Mutations in a minibinder against the Eubacteriales abasic site processing protein

The target was the abasic site processing protein from Eubacteriales, possibly a single domain of it: MCGRYYIGDYVSEKLEDITSGRGISQIKTGDVYPSQEAAVLVGGEDGAQTRMMCWGFPQSRGKGLLINARAETAMERPLFRDSIRNRRCVVPASHFYEWDQSRNKVTFCREDSPVLYMAGFYRLFEDKEHFIIVTTKANDSVSGVHDRMPLILEQEELENWLHDDDCLEFLLGRIPAALKKEQEYEQQALPFI

The starting minibinder had 63 residues: MSEEREAEERRAAERVLRLNGLDPEDFKLLSVEKSKDYYELTFEDDDGDTVFYPLPVSEPEEQ

A model of the two together, with the target as the first chain:
């Protein structure tokens, strides 16, 4: 499950390339937690653009936030069905975090790029837009840590995710590329003072 | 994970769900993070959705 991710400086550079400057002028960097605002990509008349949205759908009762939706069932759930069909977004990150069974922080990132793109969808609540990250079954690169992972899109798939309803079911069924994991403990030798 | 830490996390999970009017039997605890001021808990509900709840580490006194 993805419950924290990080937006680094390279994310801003890649978003500028993708959007040609459309949208927000300054991307907030740093760790992103549920309930916080973060930059996402949405479709637009003149191409993709950035927009700030809050992470997590408020529930109608209680104080909980729905932060992930399963790719396997989101199209069937009344709660998500309208949003995933009509309001898709892309959640860019440098990396995301998971904690293993021993509570060690594990960082996952792409091997081939400083930016990964998580599939998402959004909805308006009152006067603010909120987004959810789509998850899928963990592939072999992640499954040793957690049984779910974000549905990570390739850069060539972003336009289709944002705009092409005919691609939706195909993209929801994809198995993401293998990720690199980074852990602090493999090289804990005495020089770490 | 120690038995003490696991028991603490289970108590926090049950408490936050009950404070929100939810039955803990309907939820599976996925993760707990603890900051100075809050537990940050995520669950899988009966529908397979991931739900996030914050819980203050210190509770106000009950009446």
């Amino acid at each position: 499950m993805c419950g924290r991710y990080y937006i680094g400086d390279y994310v801003s550079e890649k978003l500028e390339d993708i959007t040609s400057g459309r949208g927000i002028s300054q991307i907030k960097t740093g760790d992103v937690y549920p309930s916080q605002e973060a930059a996402v990509l949405v479709g637009g008349e003149d191409g993709a653009q950035t927009r700030m949205m809050c992470w997590g759908f408020p529930q109608s009762r209680g104080k909980g936030l729905l932060i992930n939706a399963r790719a396997e069932t989101a199209m069937e759930r009344p709660l998500f069905r309208d949003s995933i069909r009509n309001r898709r977004c892309v959640v860019p990150a440098s990396h995301f975090y998971e904690w293993d069974q021993s509570r060690n922080k594990v960082t996952f990132c792409r091997e081939d790029s400083p930016v990964l793109y998580m599939a998402g969808f959004y909805r308006l609540f009152e006067d603010k837009e909120h987004f959810i990250i789509v998850t899928t079954k963990a592939n072999d690169s992640v499954s040793g840590v957690h049984d779910r992972m974000p549905l990570i899109l390739e850069q060539e798939e972003l336009e289709n995710w944002l705009h092409d309803d005919d691609c939706l079911e195909f993209l929801l069924g994809r198995i993401p590329a293998a990720l690199k994991k980074e852990q602090e403990y493999e090289q804990q030798a005495l020089p770490f003072i | 994970m120690s038995e003490e830490r696991e028991a603490e996390e289970r108590r926090a999970a049950e408490r936050v769900l009950r404070l929100n009017g939810l039955d803990p039997e309907d939820f599976k605890l996925l993760s707990v993070e603890k900051s100075k001021d809050y537990y940050e808990l995520t669950f899988e509900d009966d529908d397979g959705d991931t739900v996030f709840y914050p819980l203050p580490v210190s509770e106000p006194e009950e009446q």

All structures and binding outcomes described here were predicted by a model, and none was measured.

In round 1, the binder's first strand received S31H, and computed binding went up. The serine had only grazed target M1, whereas the histidine lay against target W99, suggesting that its ring reached an aromatic surface that serine was too short to use. Binder T50 also gained a hydrogen bond to target N68. The mutant became the parent sequence, the best design so far and the basis for further changes.

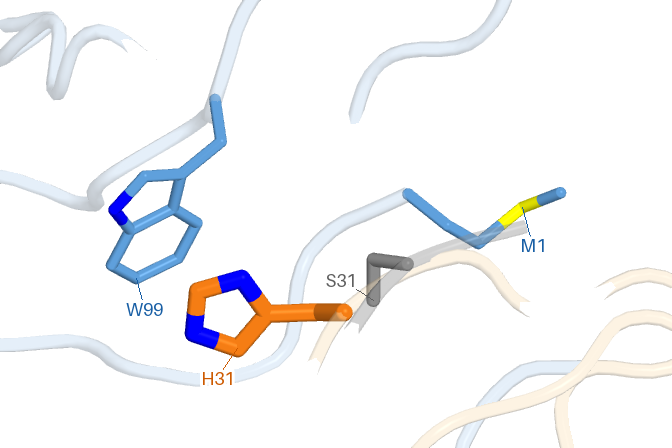
S31H with target M1 and W99, showing the old side chain in gray, the new one in orange and target residues in blue. Dashes in these pictures mark polar contacts in a single prediction; the text goes by what most predictions agree on, which may be fewer bonds.

Round 2 placed D49Y in the third strand, and the design ranked lower. The aspartate had formed a salt bridge with target R77 and touched F80. Tyrosine contacted target L66, R77, L79 and F80 but lacked the charge. Binder D47 also exchanged its salt bridge with R77 for a backbone hydrogen bond, and binder G48 lost its bond to target R70. The added packing apparently could not offset these polar losses.

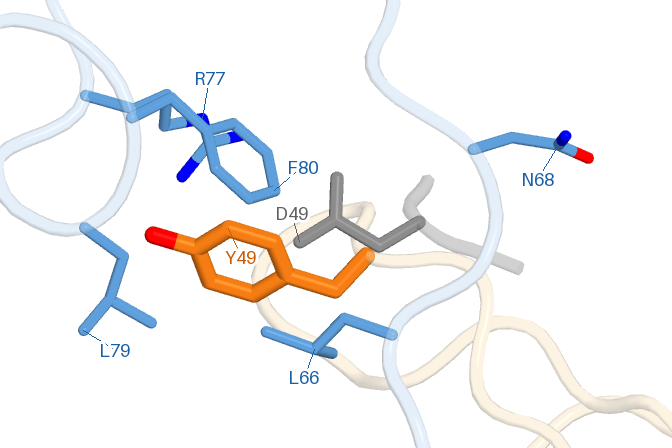
D49Y with target L66, N68, R77, L79 and F80.

Round 3 tested Y39F in the second strand, and predicted affinity was essentially unchanged. Neither ring made a lasting contact with the target, so the hydroxyl probably contributed little. Neutral mutations like this one were discarded, as were unfavorable ones.

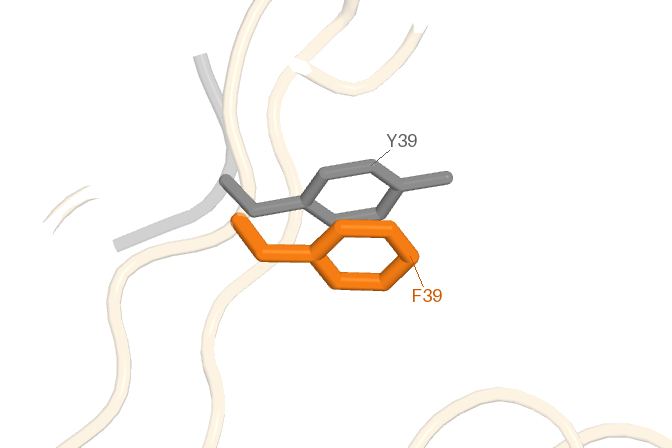
Y39F, with no target residue near enough to draw.

With M1P at the binder's N terminus, round 4 ranked level with the parent sequence. Proline rested against target R103, where methionine had no stable contact, but this brought no evident benefit.

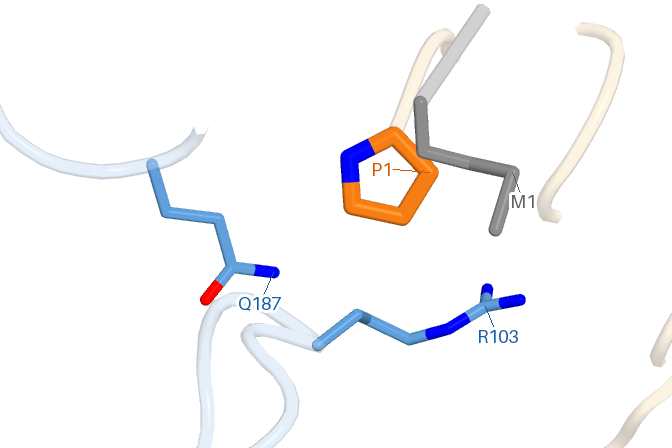
Binder M1P with target R103 and Q187.

Round 5 introduced L22R in a loop, and predicted affinity increased. Leucine had no persistent partner on the target, while the longer, polar arginine formed a hydrogen bond with target Q59. That bond may account for the gain, and R22 was carried forward.

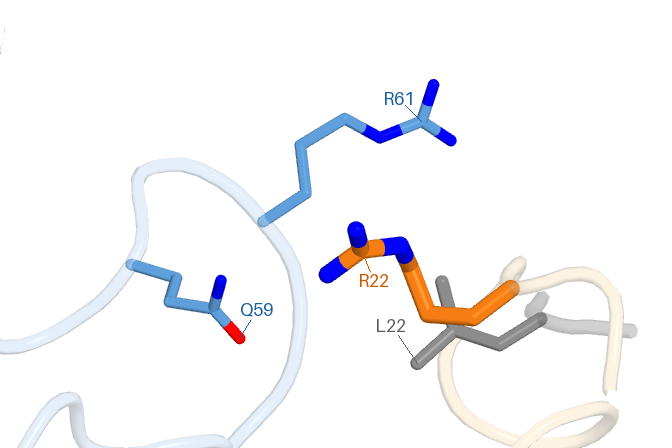
L22R with target Q59 and R61.

In round 6, N20L in the first helix sent computed binding sharply down. The asparagine had hydrogen-bonded to the backbone of target K63, which a leucine side chain cannot do. Binder R22 also lost its bond to target Q59, and binder D47 its salt bridge with target R77. The bond to K63 therefore seemed to help seat the binder more broadly.

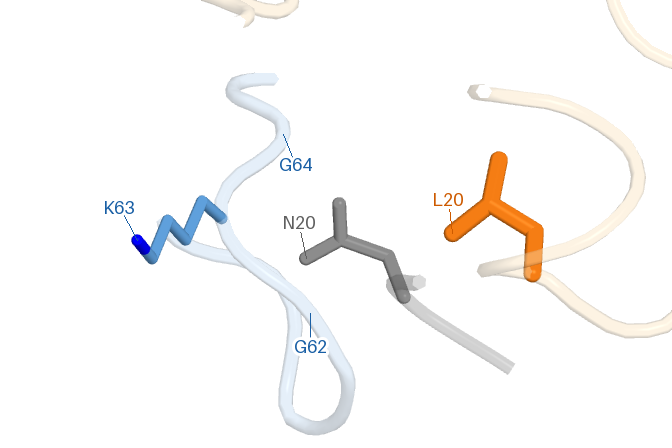
N20L with target G62, K63 and G64.

The round 7 design, carrying G48V in the third strand, was less likely to bind, by the model. Valine pressed against target R70, but the backbone hydrogen bond that glycine had made to that residue disappeared. Binder D47 lost its salt bridge with target R77, and binder D49 its contact with target F80. The branched side chain may have displaced this stretch of backbone.

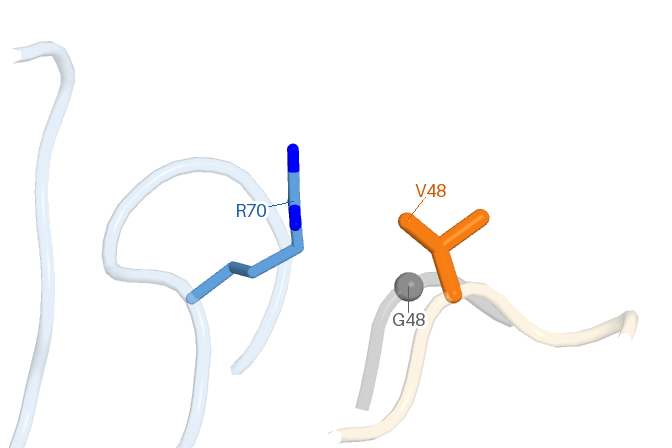
G48V with target R70.

Round 8 combined E3P in the first helix with V32A in the first strand, and the ranking hardly moved. Binder position 3 did not engage the target as either residue, and alanine gave up only the valine's marginal contact with target R103.

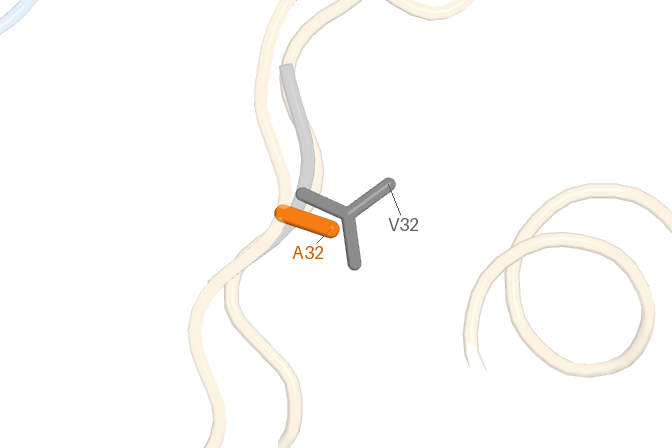
V32A, with no target residue within drawing range.

Round 9 tried N20D, and computed binding held steady. Unlike leucine, aspartate preserved the hydrogen bond to the target K63 backbone, supporting the inference that this bond mattered. It also packed against target G62 and K63, perhaps balancing the loss of the bonds from binder R22 and Y53 to target Q59.

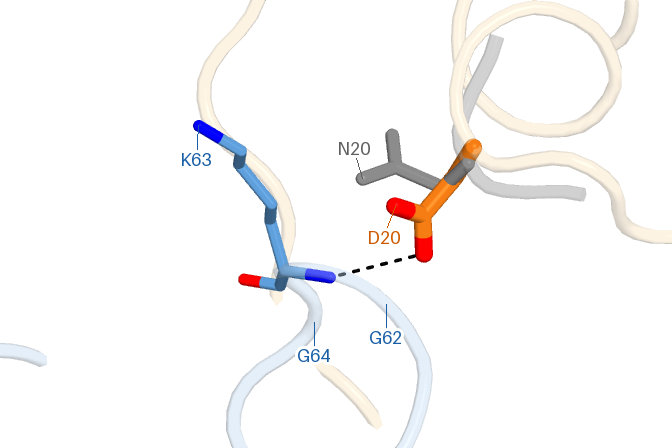
N20D with target G62, K63 and G64.

In round 10, D49L and V51R were made together in the third strand, and predicted affinity decreased greatly. L49 contacted target L66, R77 and F80 but could not form a salt bridge, and binder D47 lost its own bridge to R77. R51 stayed against target L66 and bonded to target Q59, while binder Y53 lost its bond there. Leaving R77 without an acidic partner, as in round 2, was a plausible cause, although the two mutations' effects could not be separated.

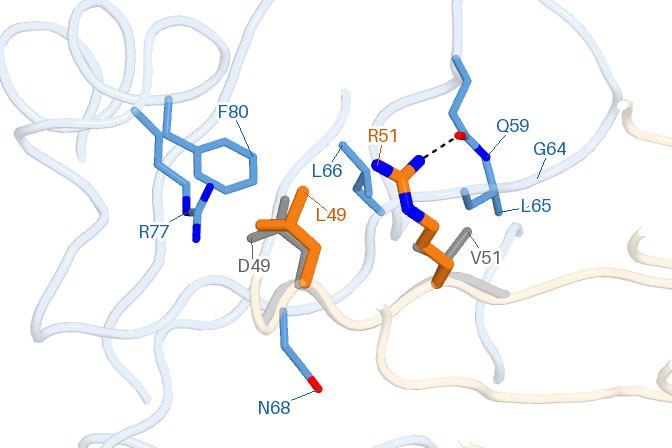
D49L and V51R with target Q59, G64, L65, L66, N68, R77 and F80.

G48D, in round 11, left the design about as likely to bind, by the model. Aspartate lay against target R70, as valine had, but retained the backbone hydrogen bond. The position thus appeared to accept a side chain provided that bond survived.

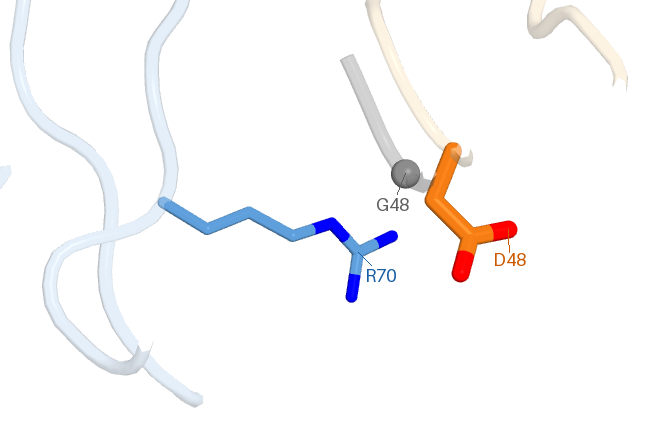
G48D with target R70.

Round 12 lengthened a loop residue through D47E, with no appreciable change in rank. Glutamate kept both the packing and the salt bridge with target R77, so either acid seemed adequate. Binder V51 lost contact with target L66 at no apparent cost.

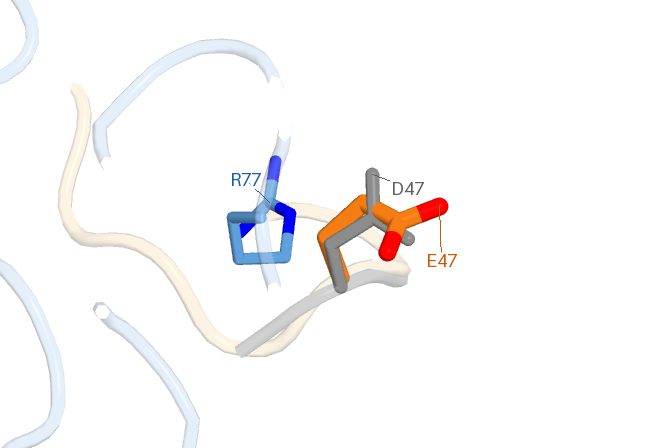
D47E with target R77.

Round 13 paired E40R with T42W in the second strand, and the design ranked higher. R40 settled against target Y33, which the glutamate had only brushed. W42 replaced the threonine's contact with target M1 by packing against target G3 and P34 and hydrogen-bonding to the G3 backbone, while binder F52 lost contact with target I67. The larger side chains probably covered this patch more fully, but neither was tested alone. Both entered the parent sequence.

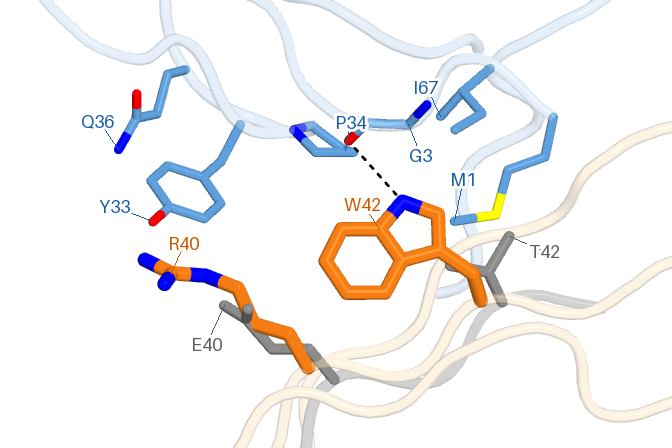
E40R and T42W with target M1, G3, Y33, P34, Q36 and I67.

Round 14 repeated D49Y on the new parent sequence, and predicted affinity stayed about the same. Tyrosine again removed a salt bridge and contacted target L66, R77 and F80, while binder W42 gained contact with target Y33. This time, however, Y49 hydrogen-bonded to R77, and binder D47 and G48 kept their interactions. The surviving polar contacts may explain why the penalty of round 2 did not recur.

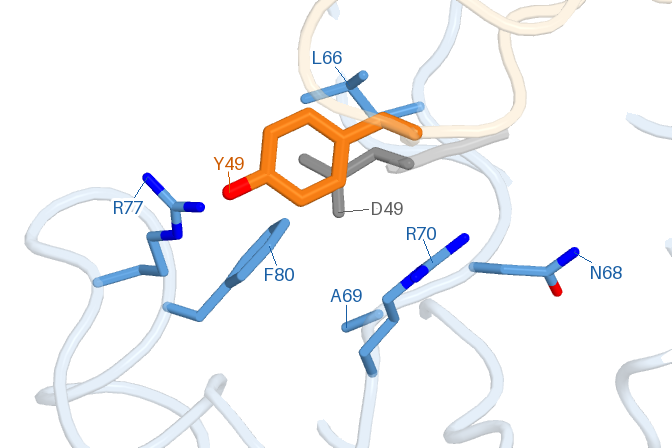
D49Y with target L66, N68, A69, R70, R77 and F80.

In round 15, R22K was combined with F52G in the third strand, and computed binding went down steeply. Lysine scarcely reached target Q59. Glycine kept the backbone pairing with target L65 but lost the ring's packing against target P34 and L65. Binder N20 and R40 lost their packing with target G62 and Y33, respectively, and binder W42 its bond to target G3. New contacts formed from W42 to target I67 and from binder P54 to target K63, while binder E44 approached the like-charged target D147. Removing the ring probably unsettled the interface, though R22K may have contributed.

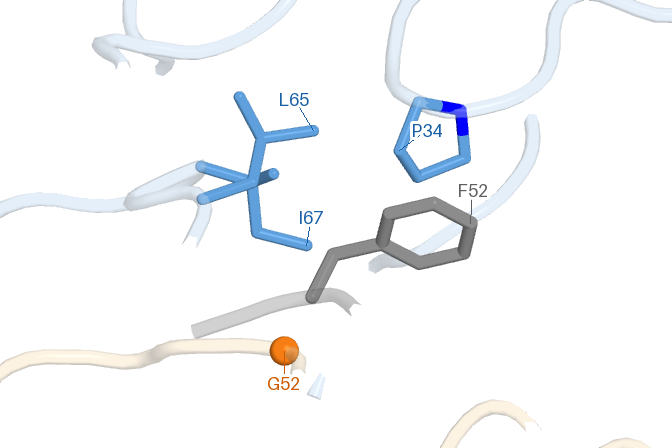
F52G with target P34, L65 and I67.

Round 16 tested D47N, which ranked alongside the parent sequence. Asparagine gave up the salt bridge with target R77 and only skimmed that residue and target R70, while binder W42 gained contact with target Y33. Binder D49 still paired with R77, which may have sufficed.

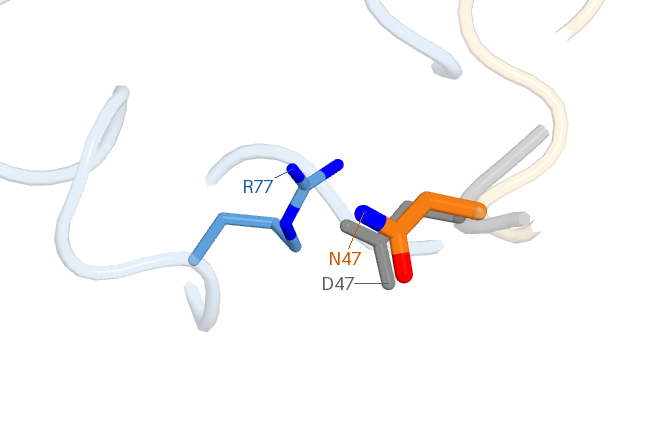
D47N with target R77.

Round 17 brought N20D and D49Y together, and computed binding was little changed. D20 kept the bond to the target K63 backbone, and Y49 replaced the salt bridge to target R77 with a hydrogen bond and broader packing. Binder W42 touched target Y33, while binder R22 and Y53 lost their bonds to target Q59. The pair thus echoed the single mutations of rounds 9 and 14 and was not retained.

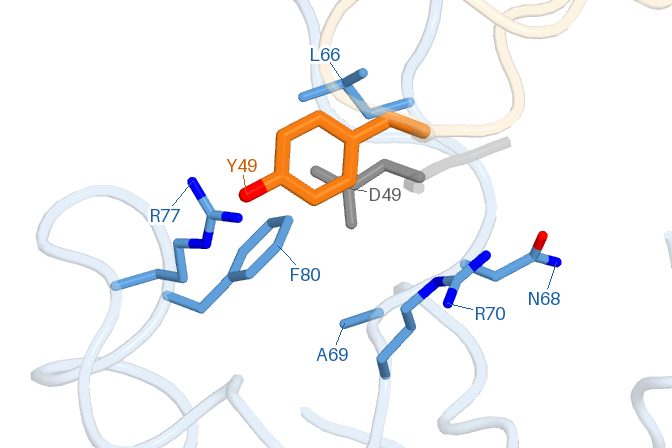
D49Y in the double mutant, with target L66, N68, A69, R70, R77 and F80.

The best design was that of round 13, which carried L22R, S31H, E40R and T42W and ranked far higher than the starting minibinder: MSEEREAEERRAAERVLRLNGRDPEDFKLLHVEKSKDYYRLWFEDDDGDTVFYPLPVSEPEEQ

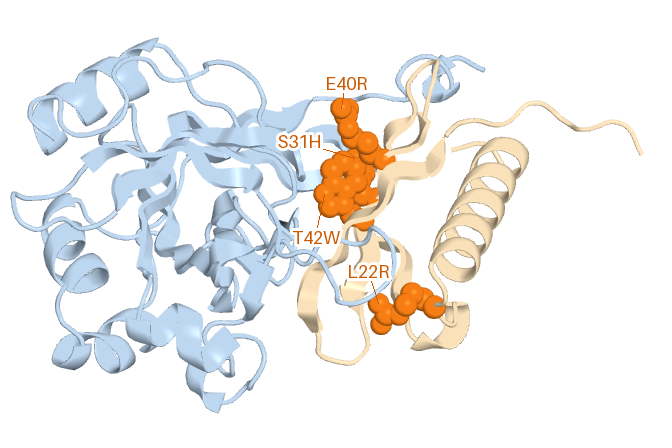
The final complex, with the target in pale blue, the binder in pale orange and side chains that differ from the start as orange spheres.

Overall, the predictions favored a binder whose third strand paired through the backbones of T50 and F52 with target I67 and L65, with an aromatic ring at position 52 covering target P34. Around this strand they favored side chains with more reach: histidine at 31 against target W99, arginine at 22 toward target Q59, and arginine at 40 together with tryptophan at 42 over target Y33, G3 and P34. They also favored asparagine or aspartate at 20 to bond with the target K63 backbone, glycine or aspartate at 48 to keep the backbone bond to target R70, and an acid at 47 or 49 paired with target R77. The changes to avoid, by the model, were leucine at 20, valine at 48, the pairs D49L with V51R and R22K with F52G, and extra packing that left target R77 without a salt bridge.